A phenylalanine on a helix of the Klebsiella leucine-responsive regulatory protein marks this site, with the edge of a β-strand running nearby. The starting design, a 63-residue minibinder, laid its first helix against the target's helix and paired its first strand with that edge.

Target: MKLDAWDKKILQHLQHSNRLSQREIADLVSLSPSAVNRRIAALEEAGVVKTNVSIVDASKVGRPITIMVQVTIENERLDLLEEDKQRFVNCPQVQQVYYVTGDFDFLLVVNVRDMAEYEVLTRDLFFASGNIKSFRTIVSMQNAKQEMTVMIE

Starting binder: MTVREYWDALLDIAGKLLAFIEEQGNAPENYIEVDFNRERATMRLEGTPEAEAYFEELMRALQ

This is the structural model for those sequences.
């Protein structure tokens, strides 16, 4: 799908608030409400808009500790890699999973209540698997910026 | 003590250090890292002299 200038302006506003009405967006981008609705529907159908959700502050819902985990796997066979990846992806406390190049294989972002919850979590994520060679736990001291927005020009 | 039991102990210490650091109100200079591999578990803390002294106290008590 090719985006025009109007699509980009709509996306900029949608990223800022998912509570804007069609009418409000229409006023902001100088289109009719029906034109905005049609464009948003097309963007959703094309997968340019992935989902419509609220972003929750984990610290205000009882999971104030954010942890980055650098994971090195033992065997990079595709079937074992996929098993490890799915285990990480399916864990509710794991917010983000990146398969990366460099000195380690996966970067995880985890939100937990306390280090006791993290300890239990590592049993299921890492120790239960025979394919985890090592992992490094880095505790975030401050989530200075933690956003899902992307720059749109 | 097994590597895994030591890992569990280090995470308990990390929790105490996080509570101490939060009470101090100083987050930006602090750094807590806990590493695990099949041979060992290790922990590094960088912080205020007070946090480092508390870390040493907790590590000594673990011994």
């Amino acid at each position: 799908m090719k985006l025009d200038a109007w699509d980009k302006k709509i996306l900029q506003h949608l990223q800022h608030s998912n509570r804007l009405s069609q009418r409000e967006i229409a006023d902001l981008v100088s289109l009719s409400p029906s034109a905005v609705n049609r464009r948003i529907a097309a963007l959703e159908e094309a997968g340019v808009v992935k989902t419509n959700v609220s972003i929750v502050d984990a610290s205000k819902v009882g999971r104030p500790i954010t942890i980055m985990v650098q994971v090195t796997i033992e065997n990079e066979r595709l079937d074992l890699l996929e098993e490890d990846k799915q285990r990480f992806v399916n864990c509710p406390q794991v917010q983000q999973v990146y398969y990366v190049t460099g000195d380690f294989d996966f970067l995880l972002v985890v939100n937990v209540r306390d280090m006791a919850e993290y300890e239990v979590l590592t049993r299921d994520l890492f120790f239960a698997s025979g394919n985890i060679k090592s992992f490094r736990t880095i505790v975030s001291m401050q989530n200075a910026k933690q956003e899902m927005t992307v720059m749109i020009e | 003590m097994t590597v895994r039991e030591y890992w569990d102990a280090l995470l308990d210490i990390a929790g105490k250090l996080l509570a101490f650091i939060e009470e101090q109100g100083n987050a930006p200079e602090n750094y807590i890292e806990v590493d695990f591999n099949r041979e060992r578990a290790t922990m590094r803390l960088e912080g205020t002299p007070e946090a480092e002294a508390y870390f040493e106290e907790l590590m000594r008590a673990l011994q």

All structures and effects on binding here are presumably reasonable computed guesses, and none was measured. Each step mutated the current lead, initially the starting design.

With R38→K, predicted binding stayed about the same. This binder loop arginine had only grazed the target's E74, G130, I132 and K133. Lysine formed a salt bridge with E74, but that brought no clear benefit, and R38 stayed.

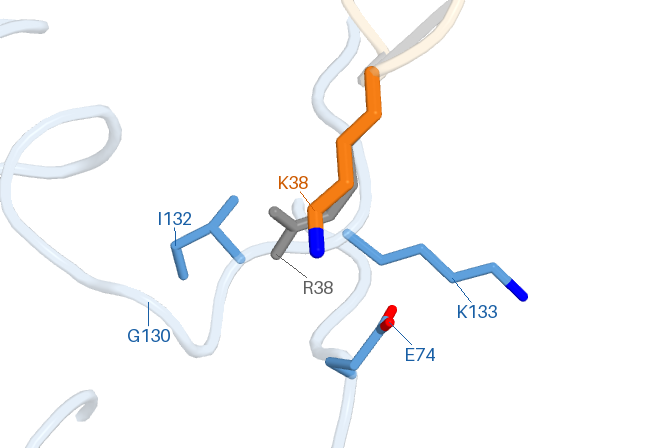
R38→K near target E74, G130, I132 and K133, with the old side chain gray, the new one orange and target residues blue. Throughout, dashed lines are the polar contacts of just the one model drawn; some don't hold up in repeat predictions, and the text doesn't count them.

L11→Y came with a large predicted loss of binding. Leucine, on the binder's helix, had rested against target Y118 and E119. The tyrosine variant could not be placed reliably, perhaps because a rigid ring was too bulky between the helices.

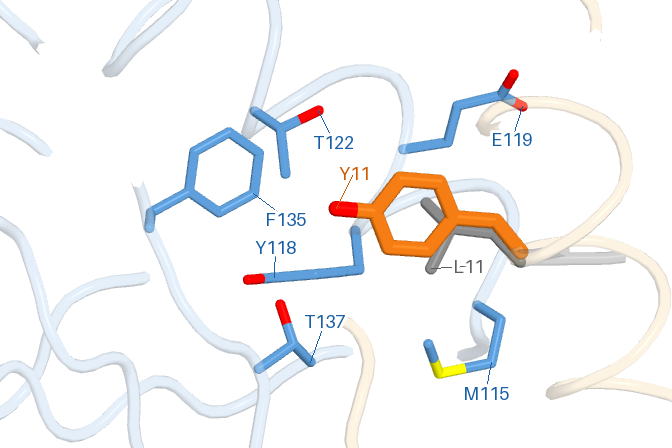
L11→Y among target M115, Y118, E119 and T122.

Compared with the current lead, N37→W was probably the weaker binder. The asparagine had sat on the binder's strand against target S134. No dependable complex emerged with tryptophan, so crowding at this end of the strand is only a guess.

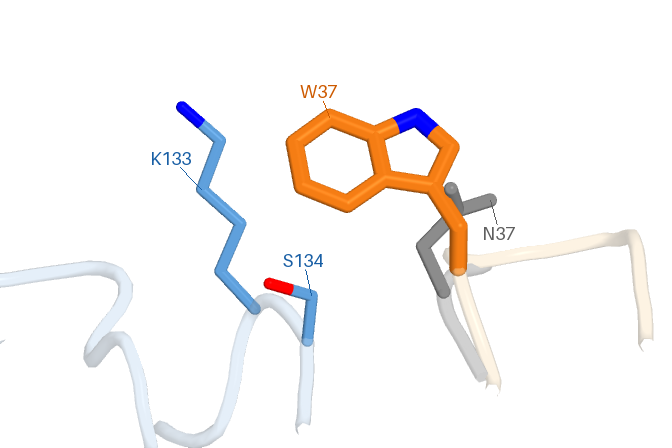
N37→W beside target K133 and S134.

For W7→R, the predicted outcome was a steep drop in affinity. The binder's tryptophan had nestled among target Y118, F127 and F135. Arginine left the binding mode uncertain, plausibly because it put a charge into an aromatic patch where a greasy ring had been.

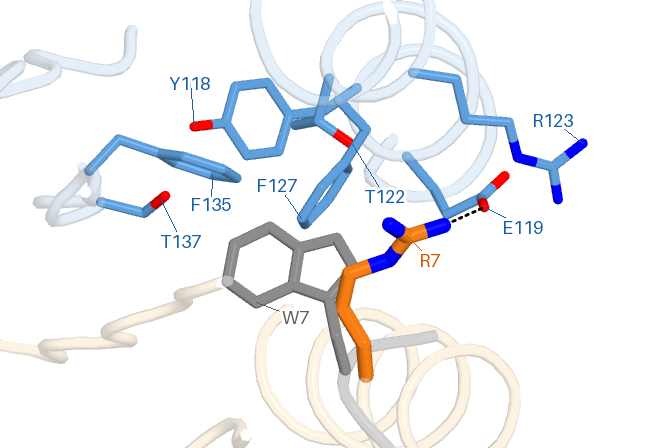
W7→R facing target Y118, F127 and F135.

Given V34→S, the binder was expected to hold the target less tightly. Valine's backbone had hydrogen-bonded to that of target T137, and the serine variant had no trustworthy placement. Serine can make the same backbone bond, but it favors strands less than a β-branched residue does, which may have loosened the pairing.

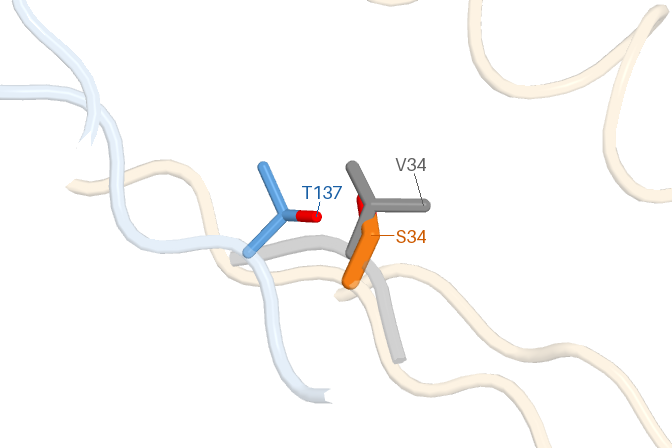
V34→S opposite target T137.

With L11→M, binding probably persisted unchanged. Methionine kept leucine's contacts with target Y118 and E119 and also reached M115. A flexible hydrophobic chain apparently fitted where tyrosine had not, but it offered no advantage, so the lead kept leucine.

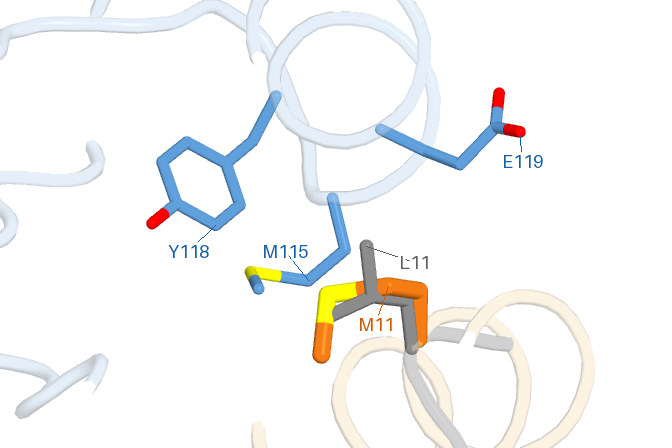
L11→M against target M115, Y118 and E119.

E33→D brought a predicted loss. The glutamate on the binder's strand had leaned on target R136 and formed a salt bridge with it, whereas the aspartate variant could not be positioned with confidence. Since the charge was the same, shorter reach or aspartate's poorer fit in strands may have been responsible.

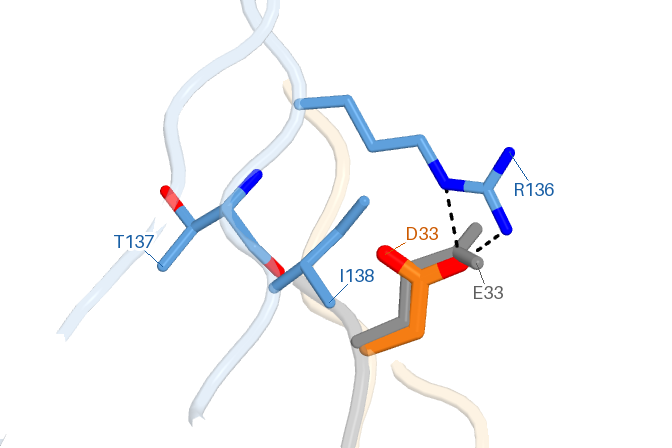
E33→D near target R136, T137 and I138.

Against the current lead, Y31→M was probably an equally good binder. Tyrosine had only brushed target I138 and M141, and methionine just brushed M141. This strand position seemed to contribute little directly, and tyrosine was retained.

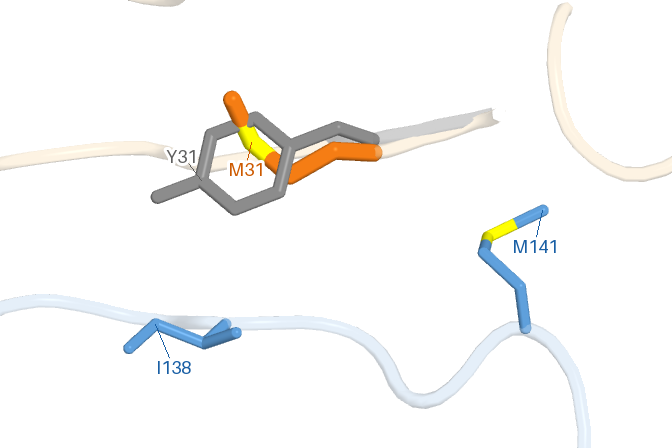
Y31→M near target I138 and M141.

For F36→W, the prediction was a large gain in affinity. The binder's phenylalanine had lain against target F127 and F135, with a backbone hydrogen bond to F135. Tryptophan preserved all of this and added contact with S134, while the binder's W7 now also touched target T122. The larger ring presumably filled the aromatic patch more completely. This variant became the current lead.

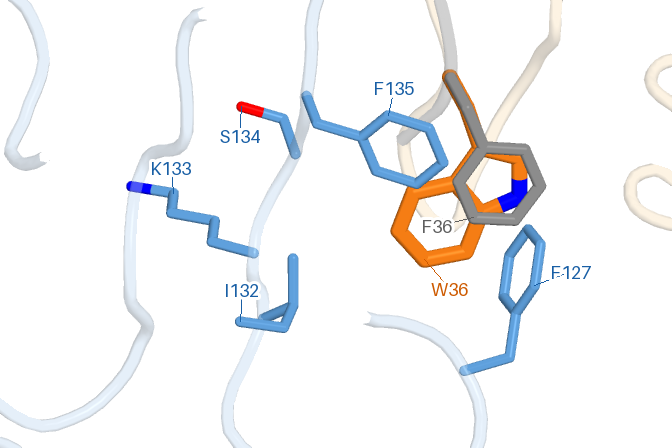
F36→W beside target F127, S134 and F135.

On that background, L11→F was expected to bind far less strongly. Leucine's fit against target Y118 and E119 gave way to an uncertain complex. Phenylalanine lacks tyrosine's hydroxyl, so the ring itself was the likely problem in both variants.

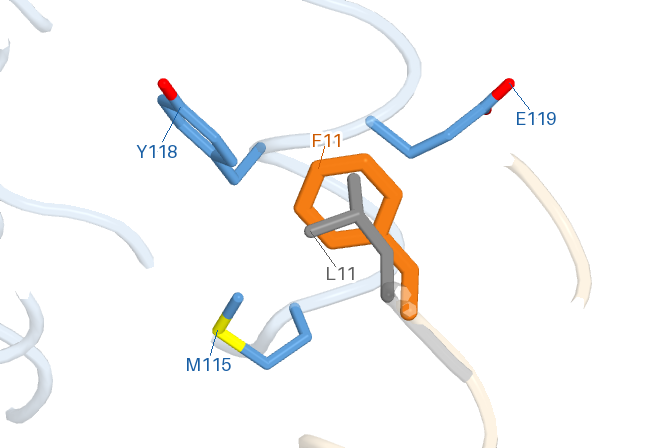
L11→F among target M115, Y118 and E119.

With D8→N, predicted binding improved. The aspartate on the binder's helix had pressed against target E119, putting negative charges close together. Asparagine kept the contact without the charge, which probably relieved repulsion. Farther away, binder A27 came into contact with target M141. N8 joined W36 in the current lead.

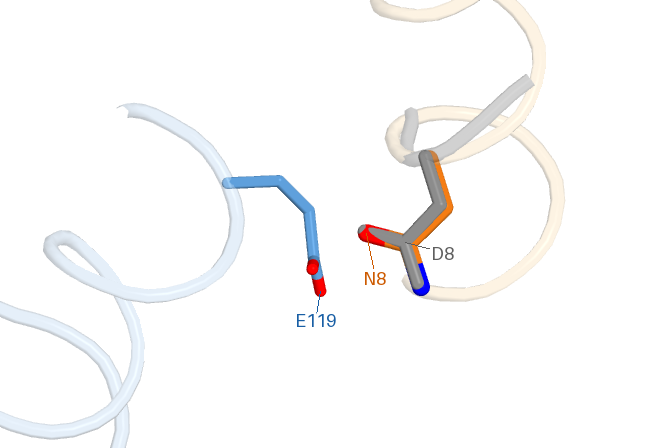
D8→N next to target E119.

W7→F produced a predicted gain. Tryptophan had touched target Y118, T122, F127 and F135, and phenylalanine kept all but Y118. Meanwhile binder N8 gained a hydrogen bond to target E119, and A27 lost its contact with M141. A smaller ring, still hydrophobic unlike arginine, may have let the helix settle better, though the contacts alone did not establish that. F7 was carried forward.

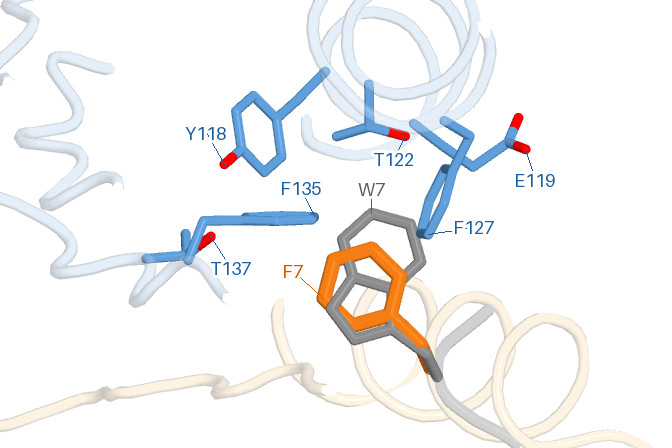
W7→F among target Y118, T122, F127 and F135.

Relative to this lead, L11→Q was probably a much weaker binder. Glutamine still met target Y118 but lost leucine's contact with E119. Because the similarly sized methionine had been tolerated, the polar amide was the likely liability in this greasy spot.

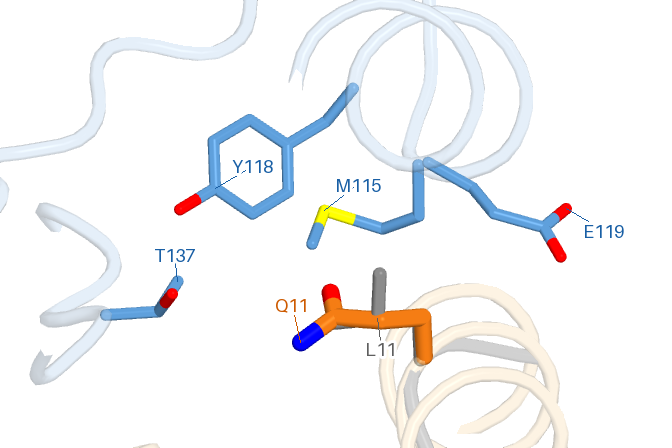
L11→Q near target Y118 and E119.

For I21→R, the computed outcome was no real change in affinity. Isoleucine, on the binder's helix, had rested on target M141. Arginine did too, adding a hydrogen bond to the M141 backbone. The cost of ordering and desolvating that long side chain may have offset the bond, and I21 stayed.

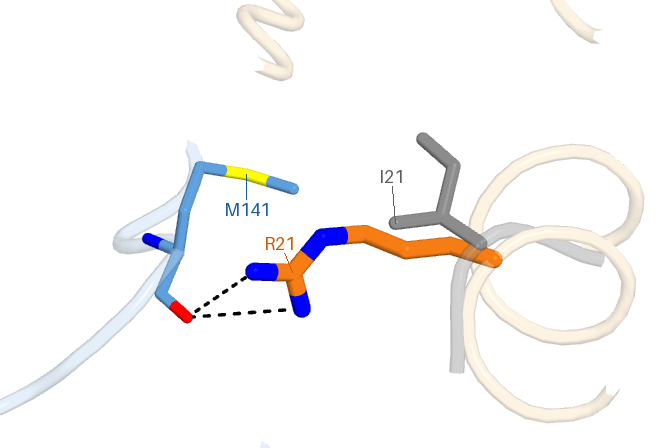
I21→R beside target M141.

After V34→I, the binder was expected to hold on about as strongly. Isoleucine kept valine's backbone hydrogen bond with target T137 and added side-chain contact there. Taken with serine, this suggested that a hydrophobic, strand-favoring residue mattered more than extra bulk. Valine remained.

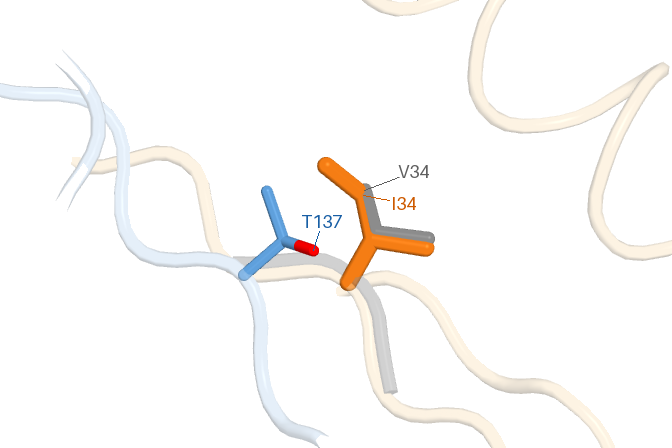
V34→I opposite target T137.

With A14→S, modelled binding was essentially unchanged. The alanine on the binder's helix had sat against target M115, which serine scarcely touched. That small contact apparently counted for little, and the lead kept alanine.

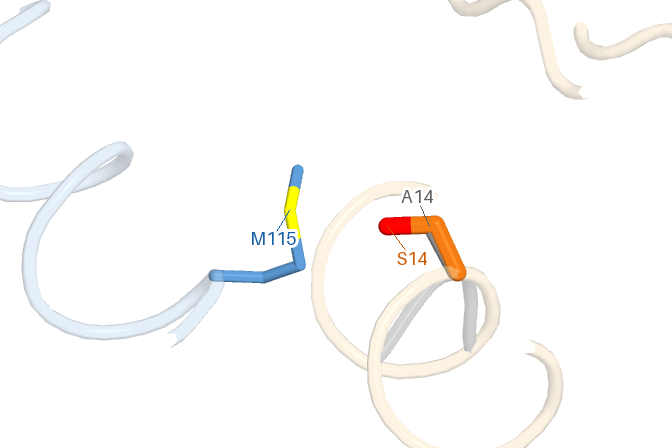
A14→S facing target M115.

The best design overall combined F36→W, D8→N and W7→F. It had a confidently modelled interface and was predicted to bind far better than the start. In its model, binder R38 also hydrogen-bonded to the backbone of target G130 and I132.

Final binder: MTVREYFNALLDIAGKLLAFIEEQGNAPENYIEVDWNRERATMRLEGTPEAEAYFEELMRALQ

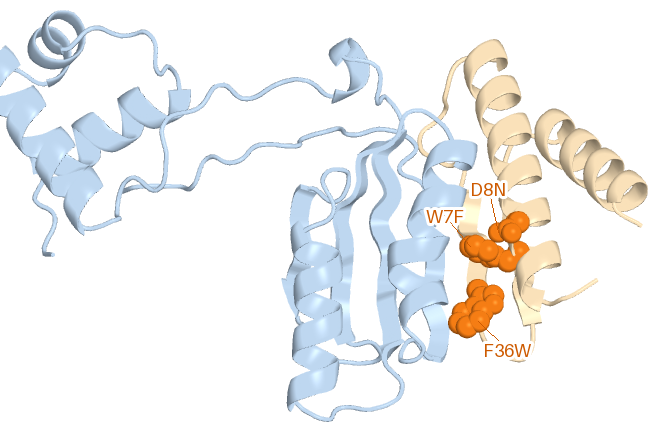
The final complex, with the target pale blue, the binder pale orange and the side chains that differ from the start as orange spheres.

For this target, the predictions favor covering F127 and F135 with aromatic side chains, best of all tryptophan at binder position 36 together with phenylalanine at 7. They favor leucine or methionine at 11 against target Y118, and neutral asparagine at 8 beside target E119. The binder's strand should keep its backbone pairing with target F135, T137 and V139, with valine or isoleucine at 34 and glutamate at 33 to reach target R136. Binder L18 lay against target I65, M115, V139 and M141 but was never varied, while positions 14, 21, 31 and 38 tolerated the one replacement each received. The choices to avoid, by these predictions, are arginine at 7, an aromatic ring or glutamine at 11, aspartate at 8 or 33, serine at 34 and tryptophan at 37.